How does a small protein grip an exposed strand, where backbone groups need hydrogen-bond partners and nearby aromatic rings need cover? That is the problem posed by this site on a PKD domain-containing protein from Micrococcaceae.

Target sequence: MQPATVGSQPGPHTLRGQETNFYADATVQEFNITLLGQKVHITATPATYTWNYGDGTLWGPTISAGAPLPDERIGEQTKTSHIYTATGKYAINLTTHFNGTYTVNGGPNLPIPGQGNIASNPLGLTVWRAVTHNYADNCNENPNGVGC

Starting minibinder, 65 residues: MSDADRRRVLAEFEFENEDGTRVIRRQFADFDDRTRILWAVVPLGDGDPYSIVVRQRIPDDVRIR

This is the structural model for those sequences.
Amino acid sequence: MQPATVGSQPGPHTLRGQETNFYADATVQEFNITLLGQKVHITATPATYTWNYGDGTLWGPTISAGAPLPDERIGEQTKTSHIYTATGKYAINLTTHFNGTYTVNGGPNLPIPGQGNIASNPLGLTVWRAVTHNYADNCNENPNGVGC
Amino acid sequence: MSDADRRRVLAEFEFENEDGTRVIRRQFADFDDRTRILWAVVPLGDGDPYSIVVRQRIPDDVRIR
Repeated sequence: MQPATVGSQPGPHTLRGQETNFYADATVQEFNITLLGQKVHITATPATYTWNYGDGTLWGPTISAGAPLPDERIGEQTKTSHIYTATGKYAINLTTHFNGTYTVNGGPNLPIPGQGNIASNPLGLTVWRAVTHNYADNCNENPNGVGC
Repeated sequence: MSDADRRRVLAEFEFENEDGTRVIRRQFADFDDRTRILWAVVPLGDGDPYSIVVRQRIPDDVRIR
């Protein structure tokens, strides 16, 4: 089974204390295998997700895989966003929990007991601290201001 | 928030990572006087993919023109 692809906004750099949006794509996966001379068709459906934000914080299981934000909304809180409290380099991954069904030789669709669990490849993220200051007037009024 | 509520202010952004690498940028940012939210996309290095979004509320006691 293939892992979900994880993204962040912003990325690959973000700020501590600011919301970083995380999202993934996970799709229904289908497999055809031969077992003991039988044709088995397997369908794996994403059900829930567990986010590991790489700083000791876990979120889930949740039904939300998140979604990308339009550029002008980056920094807003989402169901899958996270605030880092320390600078550093973090590895984020998502575990997707799948429910499965199968057929044998085109027969009835039967449930697979339990869930499959597949972790994403890690997403690398560098967290910076920021100071914003020197909110400028024009240079005639504030000759020491930003851009002067 | 709409574009009509925002004005452009010139600001200095200082970023520091965990190993002490510092980046200083001076550029215009969007500022909404009602919410006092300052918003900017700020490049951290060469090339477009290394930008960072700054979204901050500016304290009421900080003067902005």

The binder's first strand pairs with the target's backbone between R129 and A136, while its fourth strand lies against target H13, L15, Q18 and the loop around I74. Every structure and binding verdict here comes from computation, not measurement. Each trial edits the template, meaning the best design so far, and is compared with it.

## Trial 1: Position 18

What does E18→P do to a binder loop whose glutamate touches target T87 and G88 and forms a salt bridge with K89?

It brings a predicted gain and enters the template. Proline keeps the T87 and G88 contacts and adds target T126 and V127, while binder D19 takes over the salt bridge. Farther off, binder R65 stops resting against target D137. The ring probably helps by stiffening the loop and broadening its contact.

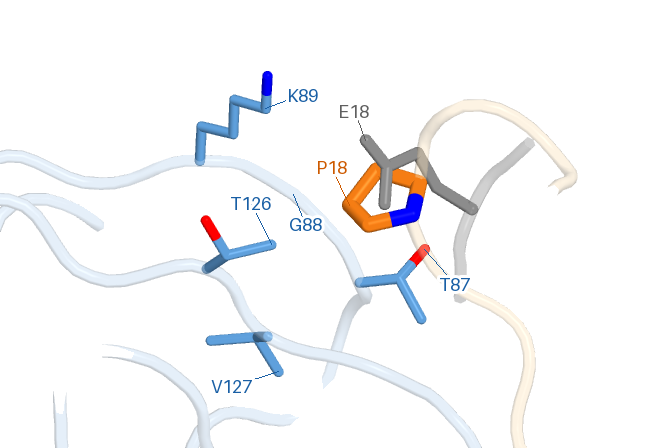
E18→P, with the old side chain gray, the new one orange, and target T87, G88, K89, T126 and V127 blue. Only one of the repeated predictions is pictured each time, with dashes for its possible hydrogen bonds; the text counts only contacts that most of the models share.

## Trial 2: Position 16

Binder E16 meets target R129 through backbone pairing, packing and a salt bridge. How does E16→T fare?

The predicted loss is large, and no reliable bound arrangement emerges. Threonine is short and neutral, so this particular template may depend on glutamate's reach or charge.

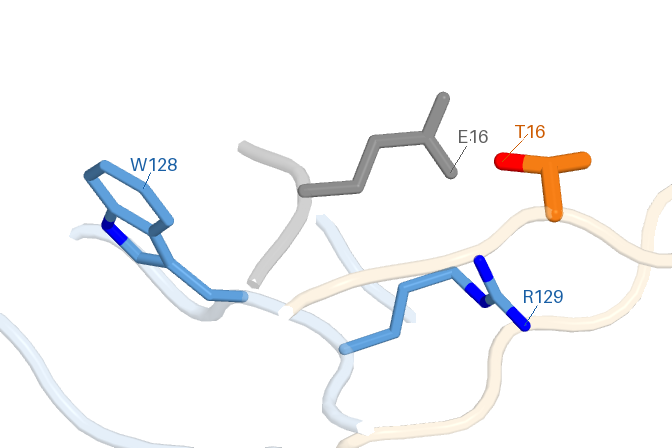
E16→T overlaid on the template's pose, beside target W128 and R129.

## Trial 3: Position 55

What follows from R55→Y, where the binder's arginine touches target G75, pairs with E76 and hydrogen-bonds to Q18 through its backbone?

The variant is expected to be a much weaker binder, and its placement is uncertain. A stiff aromatic ring may fit poorly beside this acidic loop, which accommodates a flexible, positive side chain.

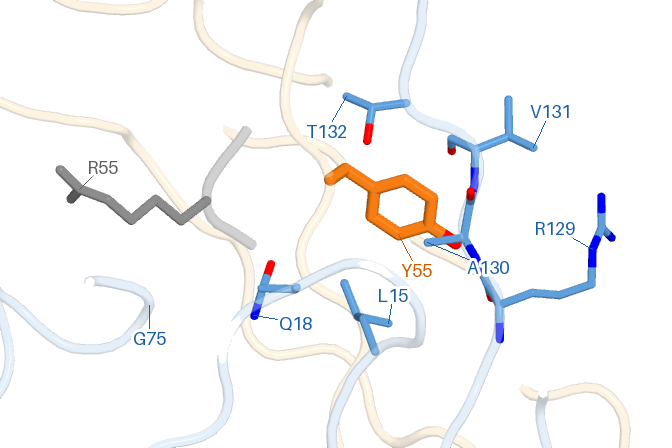
R55→Y on the template's pose, with target residues including Q18, G75 and T132.

## Trial 4: Positions 44 and 54

Binder L44 rests on target H13 and W128, while binder V54 grazes target L15, Q18 and T132. What happens with L44→S and V54→H together?

The design is predicted to bind far worse, with no dependable contacts to inspect. Both edits put polar groups near a largely hydrophobic patch, a plausible cost that cannot be assigned to either alone.

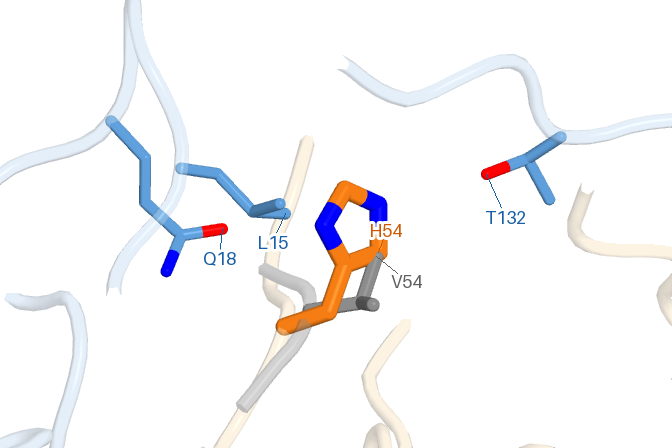
V54→H superimposed on the template, near target L15, Q18 and T132.

## Trial 5: Position 12

Binder E12 lies against target H133 and N134 and hydrogen-bonds to both. What comes of removing its charge with E12→Q?

Predicted binding is about the same, so the template keeps E12. Glutamine pairs with the backbone of target N134 instead of H133, and binder Q56 switches its hydrogen bond from target T132 to Y135. The negative charge appears dispensable here.

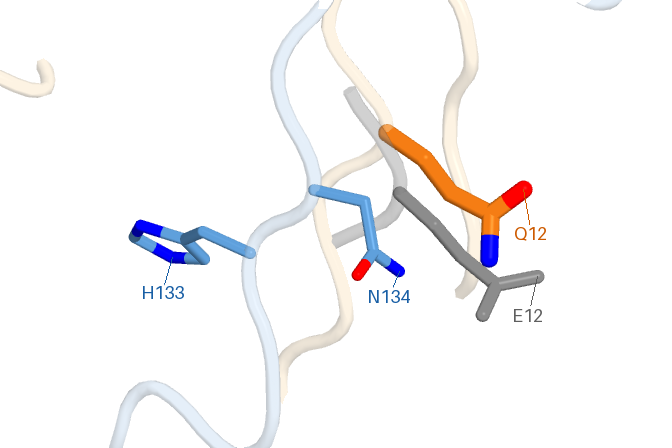
E12→Q beside target H133 and N134.

## Trial 6: Positions 15 and 26

Binder F15 sits among target L15, W128 and A130, and binder R26 only brushes target V146. What is the effect of F15→M with R26→V?

The result is a large predicted loss, and the complex is left ill-defined. Flexible methionine may fill the hydrophobic patch less well than a flat ring, although the edit at 26 could also contribute.

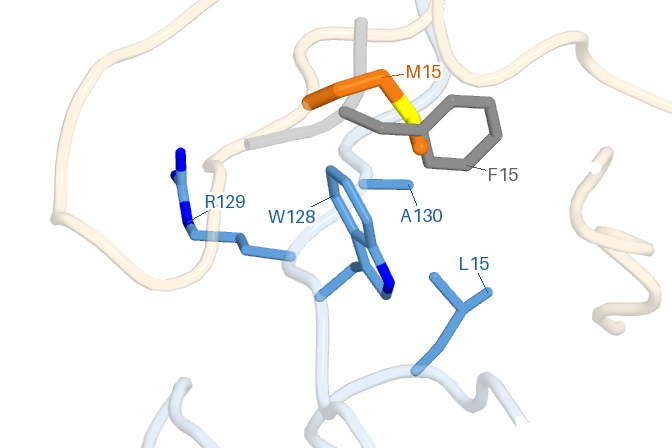
F15→M among target L15, W128, R129 and A130.

## Trial 7: Position 44

How does L44→Y affect the binder loop that leans on target H13 and W128?

The variant is expected to be a weaker binder and cannot be placed with confidence. Tyrosine can stack with such rings in principle, but its length and hydroxyl may suit this space less well than compact leucine.

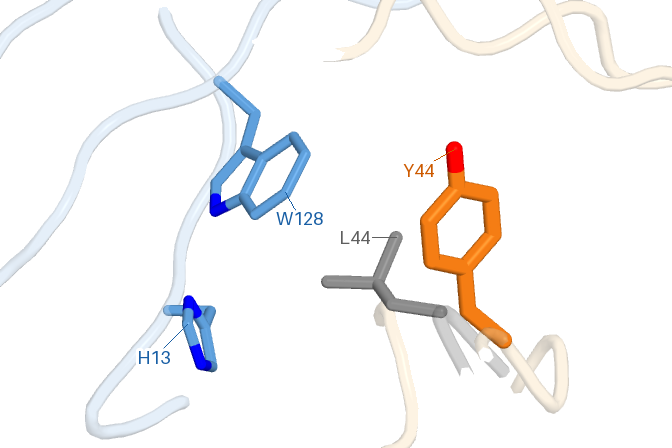
L44→Y next to target H13 and W128.

## Trial 8: Position 10

Binder L10 pairs with the backbone of target A136 and touches A136 and V146. Does L10→I make a difference?

The prediction hardly moves, and L10 stays. Isoleucine retains the backbone bond without leucine's packing, while binder V53 and Q56 settle against target P10 and T132, respectively. These small changes may offset one another.

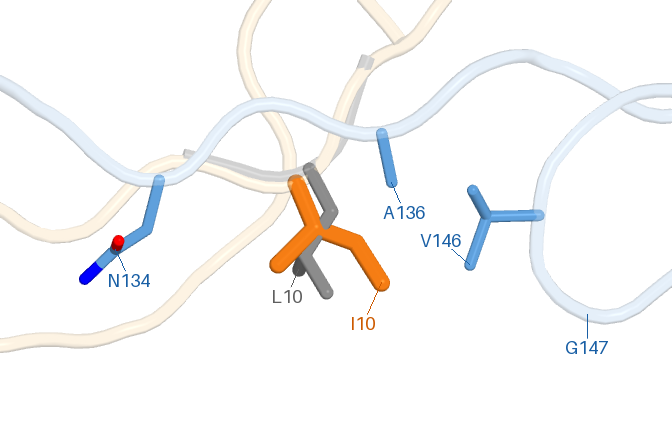
L10→I with target N134, A136, V146 and G147.

## Trial 9: Positions 13 and 65

Binder F13 lies on target T132, and the binder's terminal R65 touches target A136 and pairs with the backbone of D137. What do F13→I and R65→K do?

Together they give a predicted loss, without a trustworthy bound structure. Lysine preserves the positive charge, which makes the missing ring a tempting explanation, but neither edit is tested alone.

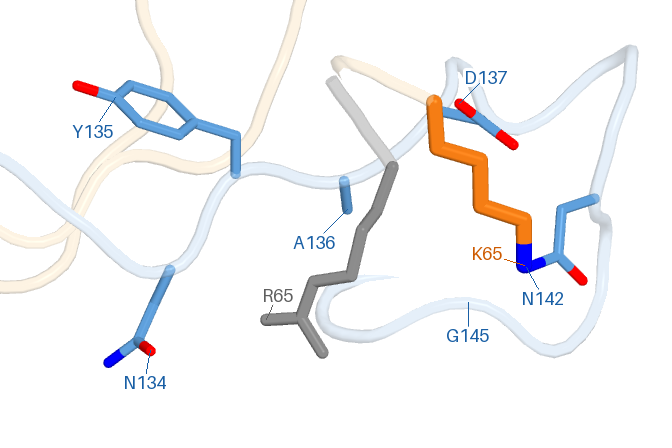
R65→K on the template's pose, with target residues including Y135, A136 and D137.

## Trial 10: Positions 14 and 52

Binder E14 pairs with the backbone of target V131, while binder I52 contacts target H13, L15 and W128. How do E14→T and I52→L fare?

The design is predicted to bind better, and both edits are carried forward. Threonine keeps the backbone bond, and leucine adds the target's T14 to its neighbours. Elsewhere, binder R63 gains a salt bridge with target E141 as binder D19 loses its own with target K89. Threonine's preference for strands and leucine's different branching could each help.

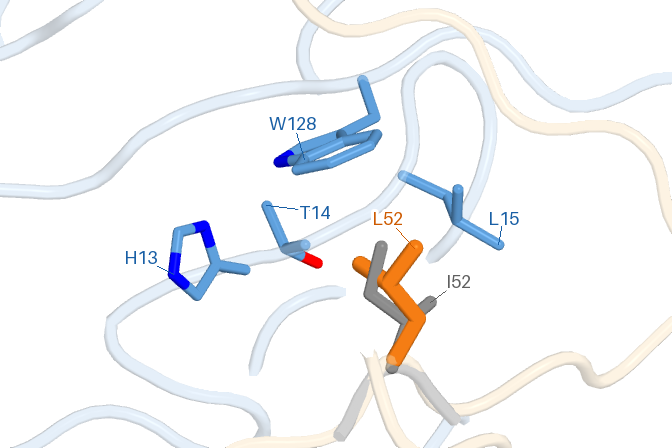
I52→L against target H13, T14, L15 and W128.

## Trial 11: Positions 7 and 13

What happens with R7→H and F13→N, given that binder R7 has no lasting target contact and binder F13 covers target T132?

A much weaker binder is expected, and its position on the target is unresolved. This second loss involving F13 suggests that the ring matters, though an indirect effect from position 7 remains possible.

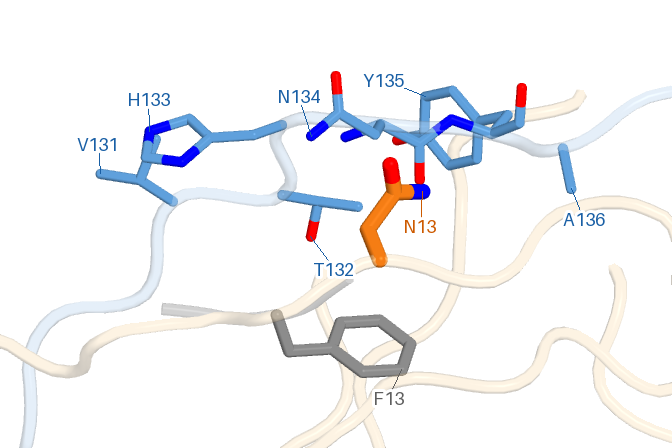
F13→N overlaid on the template, along target V131 to A136.

## Trial 12: Positions 14 and 18

Binder T14 pairs with the backbone of target V131, and binder P18 touches target G88, T126 and V127. What comes of T14→P with P18→Y?

They produce a large predicted loss and no convincing complex. Proline lacks the amide hydrogen used in strand pairing, so it probably disrupts position 14. Tyrosine may separately disturb the loop's fit.

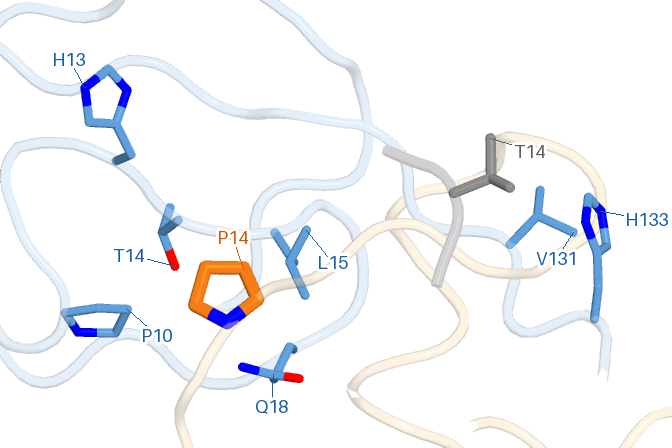
T14→P on the template's pose, with target residues including V131 and H133.

## Trial 13: Position 15

How does F15→W change matters where the binder's phenylalanine nestles among target L15, W128 and A130?

This variant is predicted to bind far worse, with no settled placement. Tryptophan is probably too bulky for the space. Together with the methionine variant, it suggests that shape matters here as well as hydrophobicity.

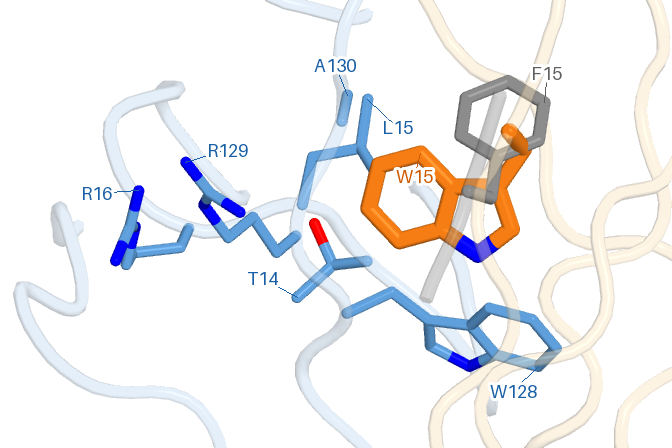
F15→W superimposed on the template, near target L15, W128 and A130.

## Trial 14: Positions 12 and 17

Binder E12 now pairs with the backbone of target H133 and N134, and binder N17 touches target W128. What is the effect of E12→R plus N17→L?

The predicted loss is large. Arginine keeps the bond to target H133 and reaches Y135, while leucine contacts target T126 and W128. However, binder P18 leaves target T126 and V127, and binder R55 loses its salt bridge with target E76. Leucine may displace the neighbouring loop, or the charge reversal may be unfavorable.

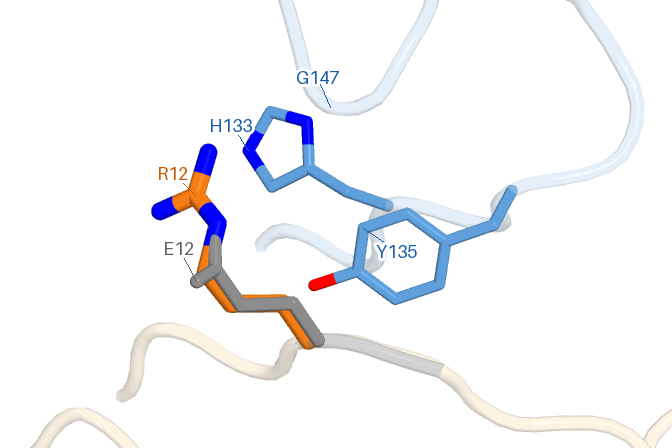
E12→R near target H133, Y135 and G147, with the old binder laid onto the new pose.

## Trial 15: Position 11

Binder A11 makes only glancing contact with target N134 and Y135. What does A11→M do?

It yields a predicted gain and joins the template. Methionine lies against target H133 and N134, and N134 also gains contact with binder I64 and hydrogen bonds to the backbones of binder L10 and R65. The longer side chain probably fills spare room. The salt bridge between binder R55 and target E76 disappears, so it seems inessential.

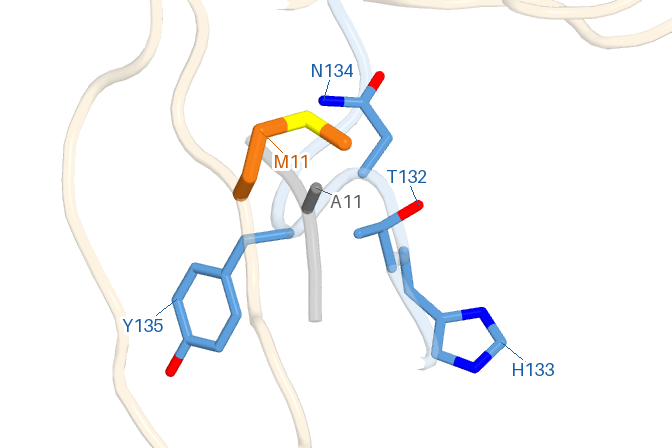
A11→M alongside target T132, H133, N134 and Y135.

## Trial 16: Positions 16 and 53

Binder E16 holds target R129 by backbone pairing and a salt bridge, while binder V53 touches target P10 and I74 and bonds to Q18 through its backbone. What follows from E16→T with V53→W?

This design is expected to be a stronger binder and becomes the template. Threonine keeps the backbone bond but gives up the salt bridge. Tryptophan retains valine's contacts and adds target D71, although binder W39 loses a hydrogen bond to target I74. Since E16→T alone gives a large predicted loss in trial 2, the broad ring may be compensating, but the intervening edits could also have made threonine acceptable.

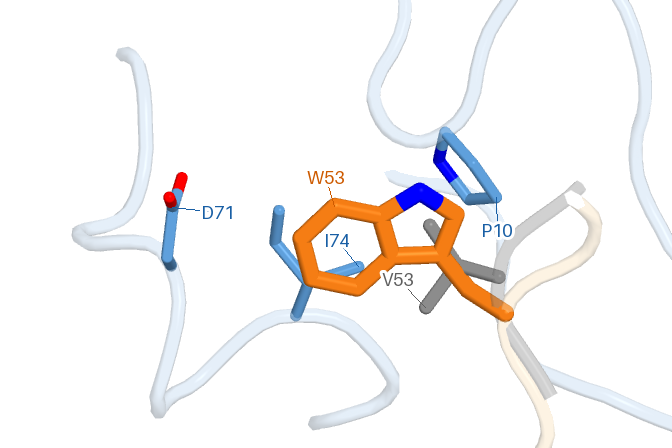
V53→W among target P10, D71 and I74.

## Trial 17: Position 17

What happens when N17→D puts a charge on the binder side chain beside target W128?

Predicted binding is essentially unchanged, and the template keeps N17. Aspartate touches the same tryptophan, probably because it has nearly the same shape as asparagine.

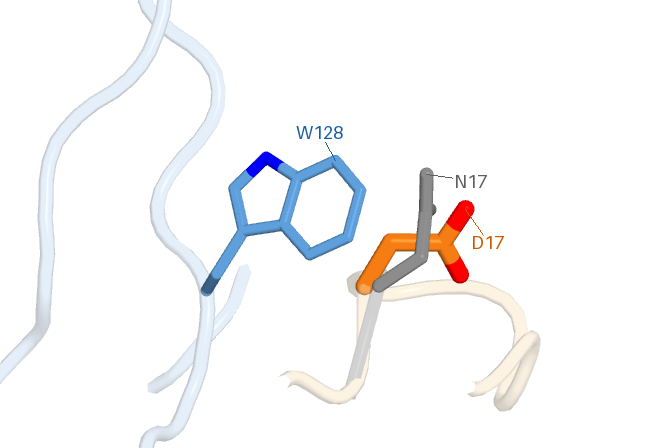
N17→D beside target W128.

## Trial 18: Positions 18 and 55

Binder P18 rests on target G88, T126 and V127, while binder R55 touches target G75 and bonds to Q18 through its backbone. How do P18→S and R55→D fare?

The pair is predicted to bind much worse, leaving no credible bound arrangement. Serine may loosen the loop, and aspartate may be repelled by target E72 and E76. Their shares cannot be separated.

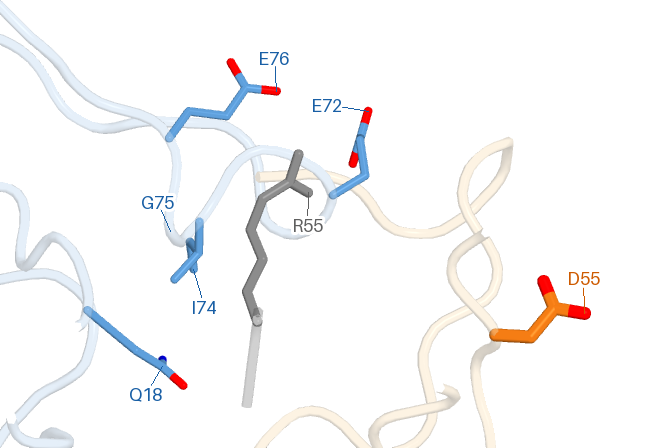
R55→D on the template's pose, near target Q18, E72, I74, G75 and E76.

## What does this target want from a binder?

The best design comes from trial 16 and carries A11→M, E14→T, E16→T, E18→P, I52→L and V53→W. It is predicted to bind far better than the start, with a confidently modelled interface.

Final sequence: MSDADRRRVLMEFTFTNPDGTRVIRRQFADFDDRTRILWAVVPLGDGDPYSLWVRQRIPDDVRIR

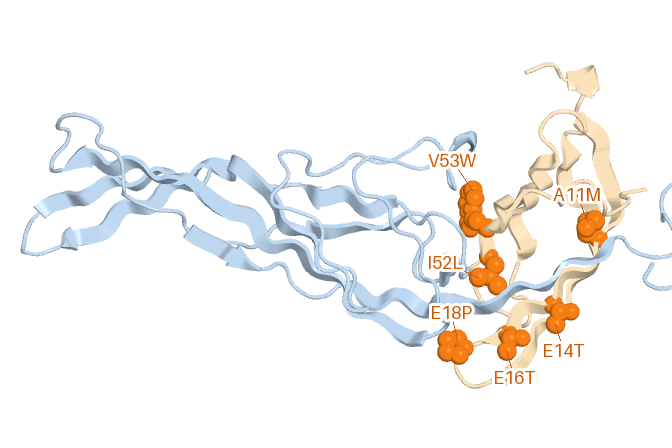
The final complex, with the target pale blue, the binder pale orange and side chains that differ from the start as orange spheres.

The predictions favor an unbroken binder strand whose positions 10, 12, 14 and 16 pair with the backbone of target Y135, H133, V131 and R129. Along it, they favor methionine at 11 and phenylalanine at 15, probably phenylalanine at 13 too, followed by proline in the loop at 18. Leucines at 44 and 52 suit the surface around target H13 and W128, and tryptophan at 53 suits target P10, D71 and I74, although the evidence for 52 and 53 comes from paired edits.

Conservative edits at binder positions 10, 12 and 17 make little predicted difference, and the value of a salt bridge seems to depend on the template. The predictions argue against tryptophan at 15 and tyrosine at 44 or 55, where leucine and arginine are respectively preferred. Less directly, they discourage proline within the pairing strand, polar replacements at 13, 44 or 54, arginine at 12 combined with leucine at 17, and a negative charge at 55.